Designing a minibinder against a Thioclava oxidoreductase

This site on a Thioclava oxidoreductase posed a problem of mixed chemistry. Its helices and loops placed aromatic and aliphatic side chains among arginines and aspartates, with exposed backbone along a glycine-rich stretch. A binder had to cover the greasy patches without stranding the polar groups beside them, since a charge stripped of water is costly unless it finds a partner.

Target sequence: MTQIVSKDGFVADQFADLERLAPEDYRPGAALALGPTADPGALAEQLSSAPLVEITVGGFGDGREFSIGALLRRQGYRGHLRACGPLLVDQFRALIRCGFDDIALPDEMAERQPEAQWRAVPFETGYRARLLNA

Starting binder, 94 residues: GELSKEERKEELRKAFKNSPVGVSFKGDDVIIEIPTKKGIKTVTIDLDDLLKEGKKLMKERMKRDGVPEKEKIPERAPLINYVWQIVFDVLDNQ

This is the structural model for those sequences.
């Protein structure tokens, strides 16, 4: 079971009904499911039609998802961007700054900290929330 | 097992290959090029210091979140996460 965490706290998955497909199986309109070694540069066609990109983290605390997400935004992906897997609260905050919209956490991870801790993402006034040339 | 210096460099190269943040090396110095509104800001840090500070950062984050100290994290994680911490510190000082 997973919990969607946004800047607004714990929220329902607005994409719950979308099929999640890997790049090699992708069909337009589905969520694009990426692993931690994905190369966004090879995915232009899939990205043009994906309403959601989900990036699975490669292990607890990994960090590679930050670069993939930042590159997706730099390449012009304007759909919904999500990181999935075991993530720390400070990593959630950093992901938002890299252009992610939310995360999907295993329930046991979400329960380790109260919802208010997840919602306490600093608002970075005066600089961009994403690493694409604000 | 602990990553060798060359393995650490390779993990960083892979993680930042297609990133807006540039990562390169001069000897054991890690050169981080950060796009800002005022141009490219460059930060240099010794590779061993990056690992040391990255481990400290991850330990503090895990403790804050109530994650058991025995929880296994990828050996690359301290390196990658600390580079991003540097990036955000630079951006916060714009």

The structures and binding changes described here all came from a model's predictions, not from measurements. Each mutant was built on the running best, initially the starting binder, and compared with it. Residues belong to the binder unless identified as the target's.

1. The first mutant combined P68V, P74V and I80W. The two loop prolines grazed target R112 and lay against target G59, respectively, while I80, in helix 3, rested on target G63 and R64. The modelled interface deteriorated sharply. The new residues kept the same partners, but E71 and I73 left target F60. Losing two rigid prolines or adding a bulky indole may have displaced the loop.

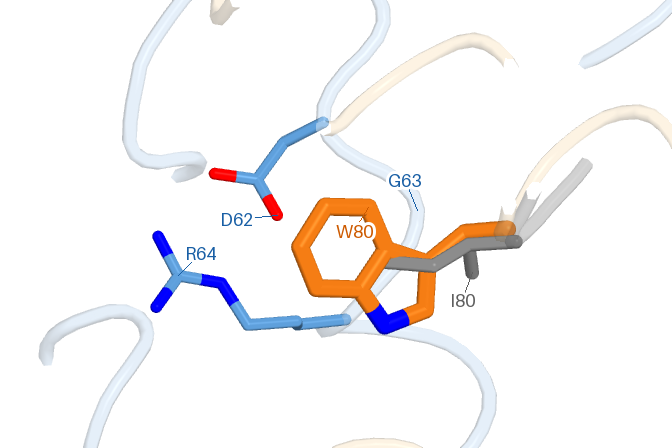
I80W beside target D62, G63 and R64, with the old side chain gray, the new one orange and target residues blue. These views use one predicted model apiece and draw its polar contacts as dashes; a bond that most other predictions lack is treated as absent in the text.

2. D65S and G66N altered the end of helix 2 and the following loop. D65 touched target L88 and Q113 and hydrogen-bonded to the backbone of target V89; G66 only skimmed target R112 and Q113. This mutant was predicted to bind more tightly and became the running best. S65 kept the backbone bond and bonded to target Q113, while N66 reached the backbone of target R112. That added link, or shedding a negative charge near target D90, could explain the gain.

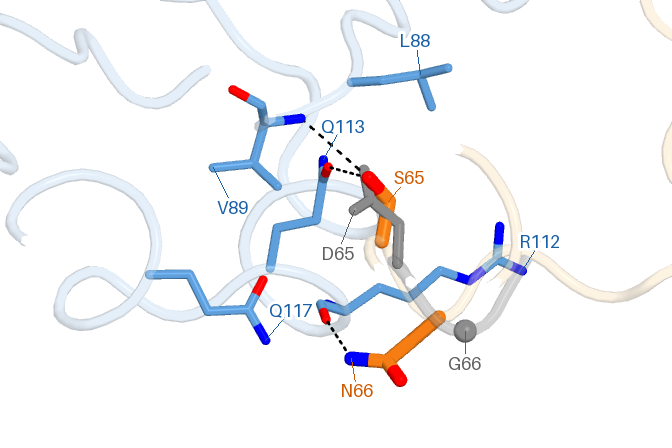
D65S and G66N with target L88, V89, R112, Q113 and Q117.

3. P68S replaced a loop proline now resting on target R112, and D89S a helix 3 aspartate with no steady target contact. The pair was expected to reduce affinity. S68 hardly reached the arginine, S89 found no partner, and M62 and S65 slipped off target L88. A looser loop was one possible cause, though the substitutions were not separated.

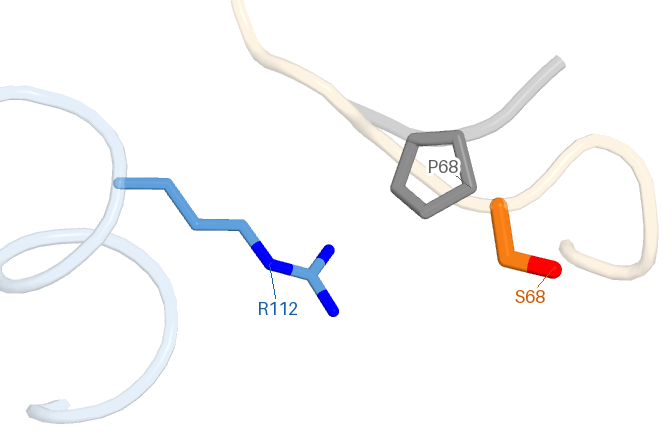
P68S next to target R112.

4. E71N and I73K changed two loop residues that both leaned on target F60. Weaker binding was predicted. N71 stayed on the ring, but K73 largely withdrew, and contacts with target L88 were lost again. A charged lysine was plausibly a poorer cover for phenylalanine than isoleucine had been.

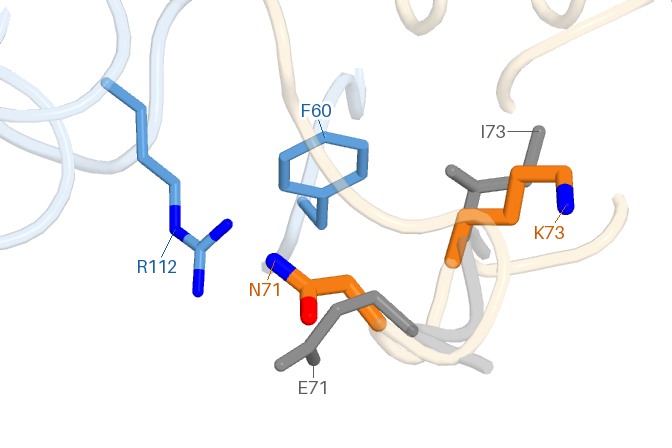
E71N and I73K near target F60 and R112.

5. D89Y, on its own, put an aromatic ring in place of the aspartate that lacked a target partner. It was predicted to be deleterious. Y89 reached target A129, but M62 lost target F60, I73's loop neighbor V67 lost target M109, and F88 lost target C98. One peripheral contact apparently did not repay the loosened packing elsewhere.

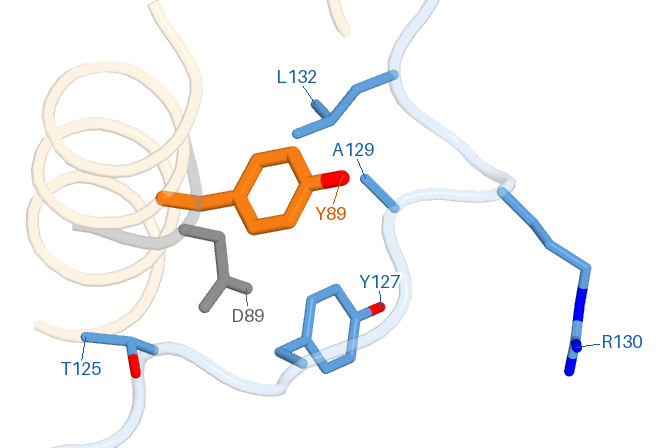
D89Y with target T125, Y127, A129, R130 and L132.

6. N66H, F88K and D89I came together. N66 bonded to the backbone of target R112, F88 sat against target A94, R97 and C98 from helix 3, and D89 had no lasting contact. Predicted affinity fell steeply. H66 lost the hydrogen bond, I89 engaged nothing, and K88 touched target Y127 while bringing its positive charge close to target R97. Repulsion and lost aromatic packing probably both contributed.

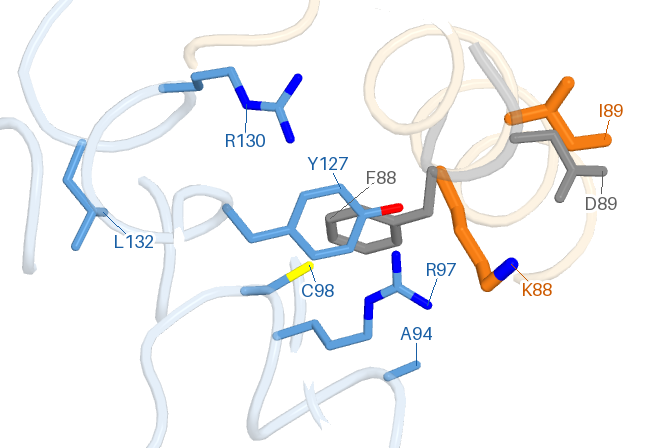
F88K and D89I with target A94, R97, C98, Y127, R130 and L132.

7. R76H replaced a helix 3 arginine that formed a salt bridge with target D62 but also lay near the like charge of target R64. The modelled interface improved, and this mutant became the running best. H76 packed against both residues and hydrogen-bonded to each. A mostly neutral imidazole, able to donate and accept hydrogen bonds, likely suited these opposite charges better than a cation did.

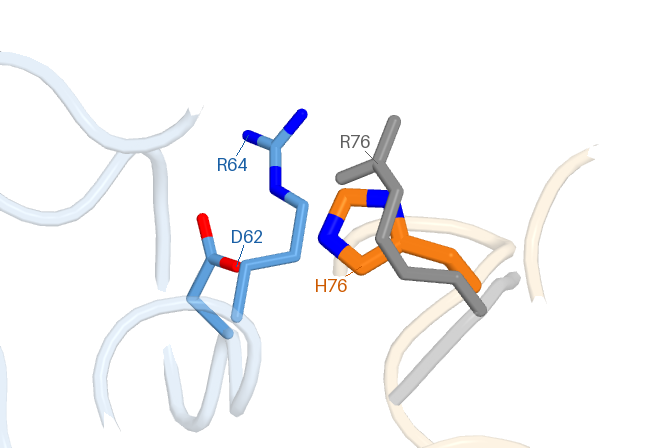
R76H with target D62 and R64.

8. The next mutant carried P35E, N66K and H76K. P35, in strand 2, just brushed target L132; N66 held the backbone of target R112; H76 bridged target D62 and R64. The combination was expected to reduce affinity greatly. E35 formed a salt bridge with target R74, but neither lysine kept its predecessor's hydrogen bonds. K76 also restored a positive charge beside target R64, a plausible part of the penalty.

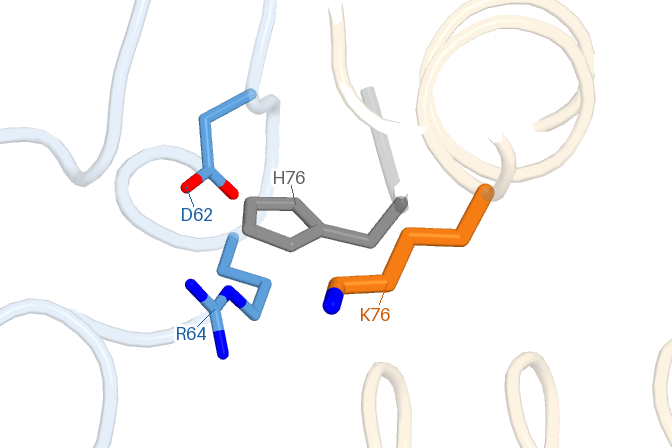
H76K with target D62 and R64.

9. L91E introduced an acid in helix 3, where leucine had only marginal contact with target R97 and L131. This mutant was predicted to bind more weakly. E91 paired with target R97, touched target Y127 and made a backbone bond to target R130. However, D92 lost its salt bridge to target R93, and N66 and V67 lost packing, so the new interactions seemed to come at the expense of existing ones.

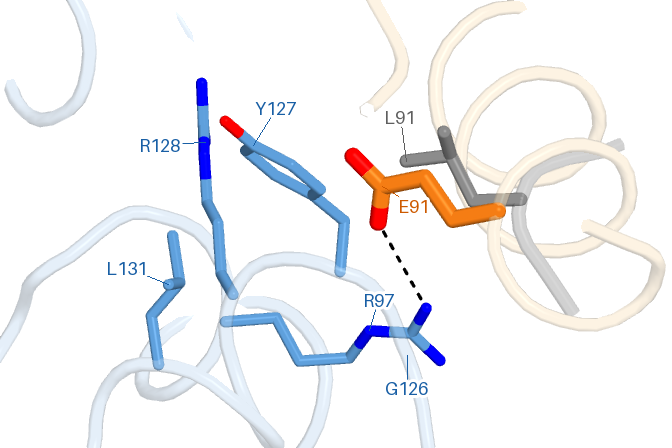
L91E among target R97, G126, Y127, R128 and L131.

10. K70E reversed the charge of a loop residue with no steady target contact. The substitution was predicted to be neutral and was not carried forward. E70 likewise engaged nothing, as would be expected of a side chain facing solvent.

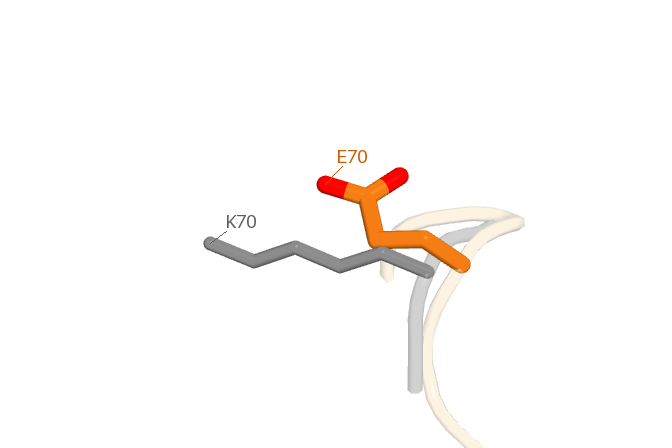
K70E, with no target residue close enough to be drawn.

11. F88Y and D92N made small chemical changes in helix 3. F88 lay on target A94, R97 and C98, and D92 formed salt bridges with target R93 and R97. The modelled interface deteriorated badly. Y88 retained only target A94, while N92 gave up both bridges and touched target Y127. The added hydroxyl may have fitted poorly, or the missing charge may have mattered; the pair could not distinguish these.

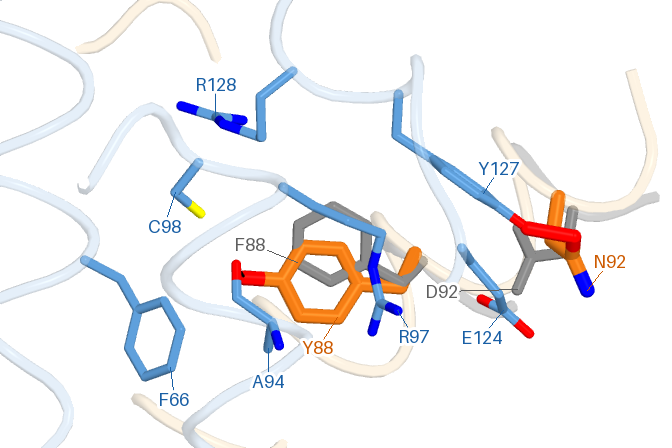
F88Y and D92N with target F66, A94, R97, C98, E124, Y127 and R128.

12. R61Y and N81Y introduced two tyrosines. R61, in helix 2, rested on target D90, and N81, in helix 3, hydrogen-bonded to target Q91 and the backbone of target G61. Much weaker binding was predicted. Y61 still touched target D90, but Y81 lay against target Q91 without either bond, and the binder shifted position. The ring was probably too large for the polar niche that asparagine had filled.

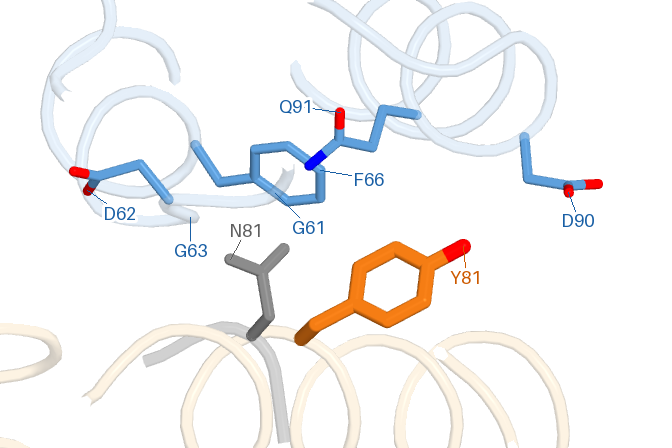
N81Y with target G61, D62, G63, F66, D90 and Q91.

13. R64E and N66W replaced the helix 2 arginine salt-bridged to target D90 and the asparagine bonded to the backbone of target R112. Together they were predicted to be strongly deleterious. E64 put a negative charge beside target D90, W66 spread over target E108, M109 and R112, and the binding pose moved. Turning attraction into repulsion likely hurt, and the indole may have added to the displacement.

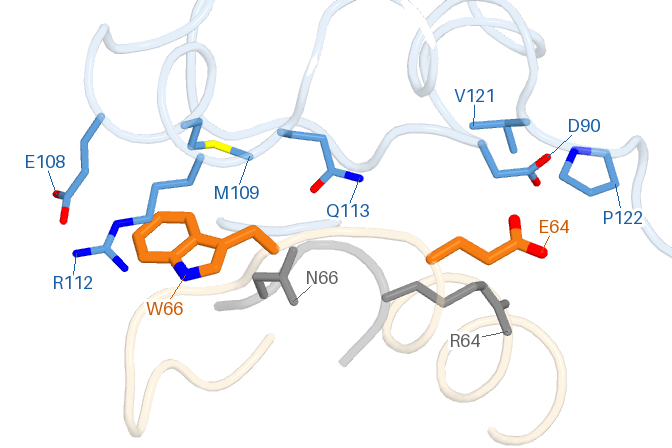
R64E and N66W with target D90, E108, M109, R112, Q113, V121 and P122.

14. V87Y and D92E enlarged two helix 3 residues. V87 had no steady target contact, whereas D92 paired with target R93 and R97. A large drop in affinity was predicted. E92 kept both salt bridges and Y87 stayed off the target, so the contacts did not explain the result.

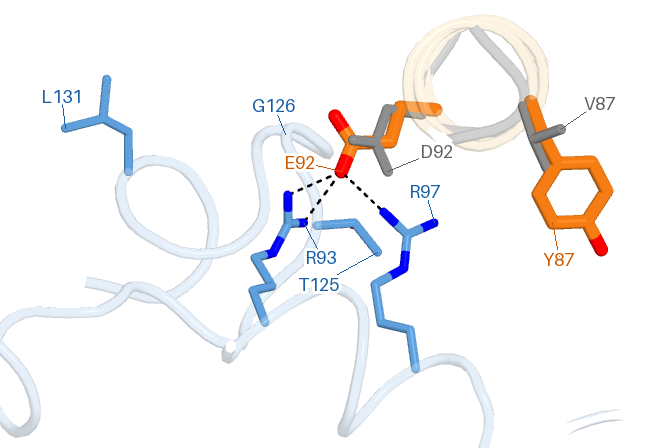
V87Y and D92E with target R93, R97, T125, G126 and L131.

15. P35E returned alone, replacing the strand proline that grazed target L132. It was expected to reduce affinity. The salt bridge to target R74 formed again, but N66 and V67 lost their packing on target R112 and M109. An exposed ion pair may have been worth too little to offset this. The loss was smaller than in mutant 8, suggesting that the lysines there had carried their own cost.

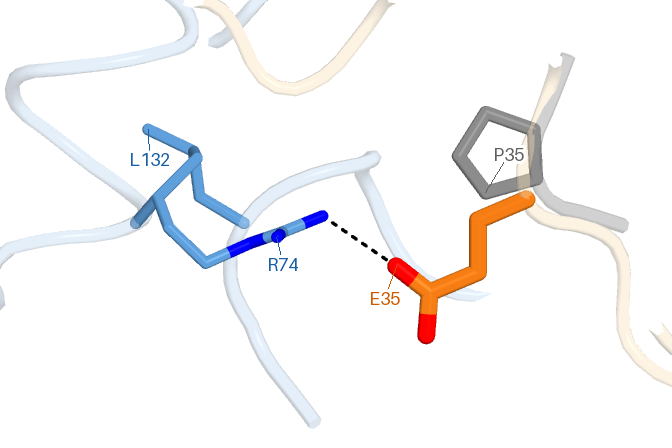
P35E near target R74 and L132.

16. S65A was paired with V67I. S65 touched target L88 and hydrogen-bonded to target Q113 and the backbone of target V89, while V67, in the loop, lay on target F60 and M109. Predicted affinity was essentially unchanged, and the running best stayed. A65 only rested on target Q113, and I67 kept both of valine's partners. Either the serine's bonds mattered little or isoleucine compensated for them.

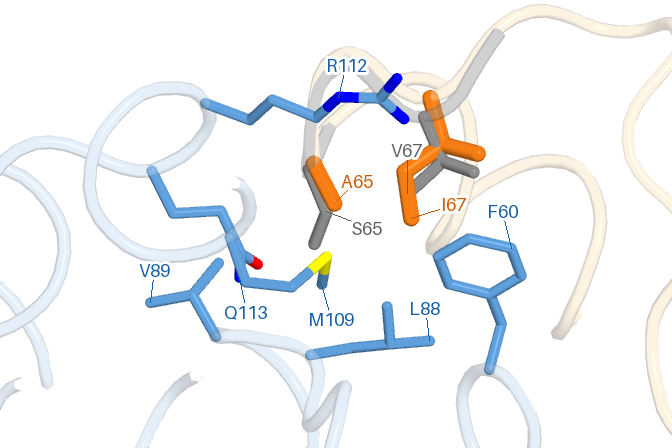
S65A and V67I with target F60, L88, V89, M109, R112 and Q113.

17. N18I, P20V and V87I were all aliphatic replacements. In the loop after helix 1, N18 skimmed target L71 and R74 and P20 sat on target A70; V87 had no target partner. The mutant was predicted to bind far more weakly. I18 met target D39 and L71, V20 moved to target R74, and I87 remained unengaged. A greasy group against an aspartate, or a loop deprived of its proline, might have been responsible.

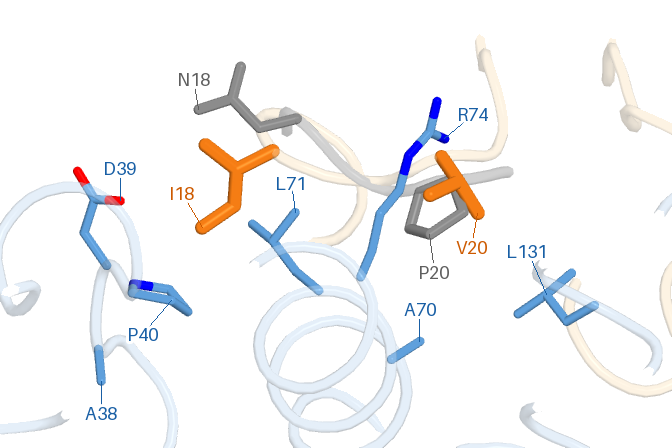
N18I and P20V with target A38, D39, P40, A70, L71, R74 and L131.

18. V21R accompanied F88Y and D92T. V21, a loop residue, scarcely reached target L132; F88 covered target A94, R97 and C98; D92 bridged target R93 and R97. The modelled interface deteriorated severely. Neither R21 nor T92 held a target contact, and Y88 kept only target R97. As in mutant 11, reduced packing coincided with lost salt bridges, leaving their separate costs unknown.

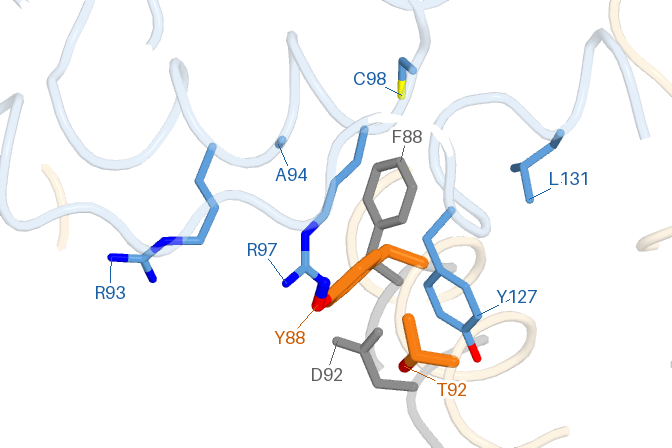
F88Y and D92T with target R93, A94, R97, C98, Y127 and L131.

19. S19G, V67I and E71F changed three loop positions. S19 brushed target S67 and R74, V67 lay on target F60 and M109, and E71 also touched target F60. The set was expected to enhance affinity and became the running best. I67 and F71 kept those partners, G19 remained marginal, and P20 gained target L71. Phenylalanine plausibly suited the target's aromatic ring better than glutamate, although glycine's flexibility or the larger isoleucine may also have helped.

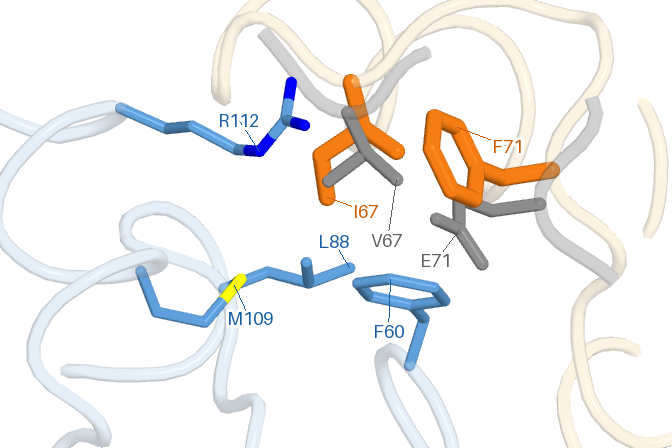
V67I and E71F with target F60, L88, M109 and R112.

Mutant 19 was the best design overall, carrying S19G, D65S, G66N, V67I, E71F and R76H. It was predicted to bind far more tightly than the starting binder, and its interface was modelled with confidence.

Final sequence: GELSKEERKEELRKAFKNGPVGVSFKGDDVIIEIPTKKGIKTVTIDLDDLLKEGKKLMKERMKRSNIPEKFKIPEHAPLINYVWQIVFDVLDNQ

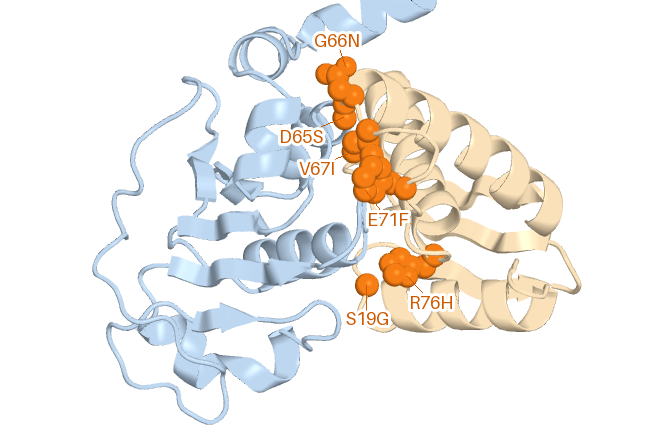
The final complex, with the target pale blue, the binder pale orange and side chains that differ from the start as orange spheres.

The predictions favored nonpolar cover for target F60, supplied by M62, I67, F71 and P74, and phenylalanine at 88 against target A94, R97 and C98. I80, W84 and P20 completed the packing, though W84 was never varied. Among polar positions, they favored histidine at 76 between target D62 and R64, a small uncharged residue at 65, and asparagines at 66 and 81 to meet exposed target backbone. R64 paired with target D90, and D92 with target R93 and R97. Only the preference at 76 was isolated by a single substitution; the others rested on combined changes.

The predictions argued against like charges beside target R64, D90 or R97, bulky rings at 66, 80, 81 or 87, and replacing the interface prolines, although most of this evidence also came from combinations. They also disfavored reaching for extra peripheral contacts from positions 35, 89 or 91, where each gain came with lost packing elsewhere.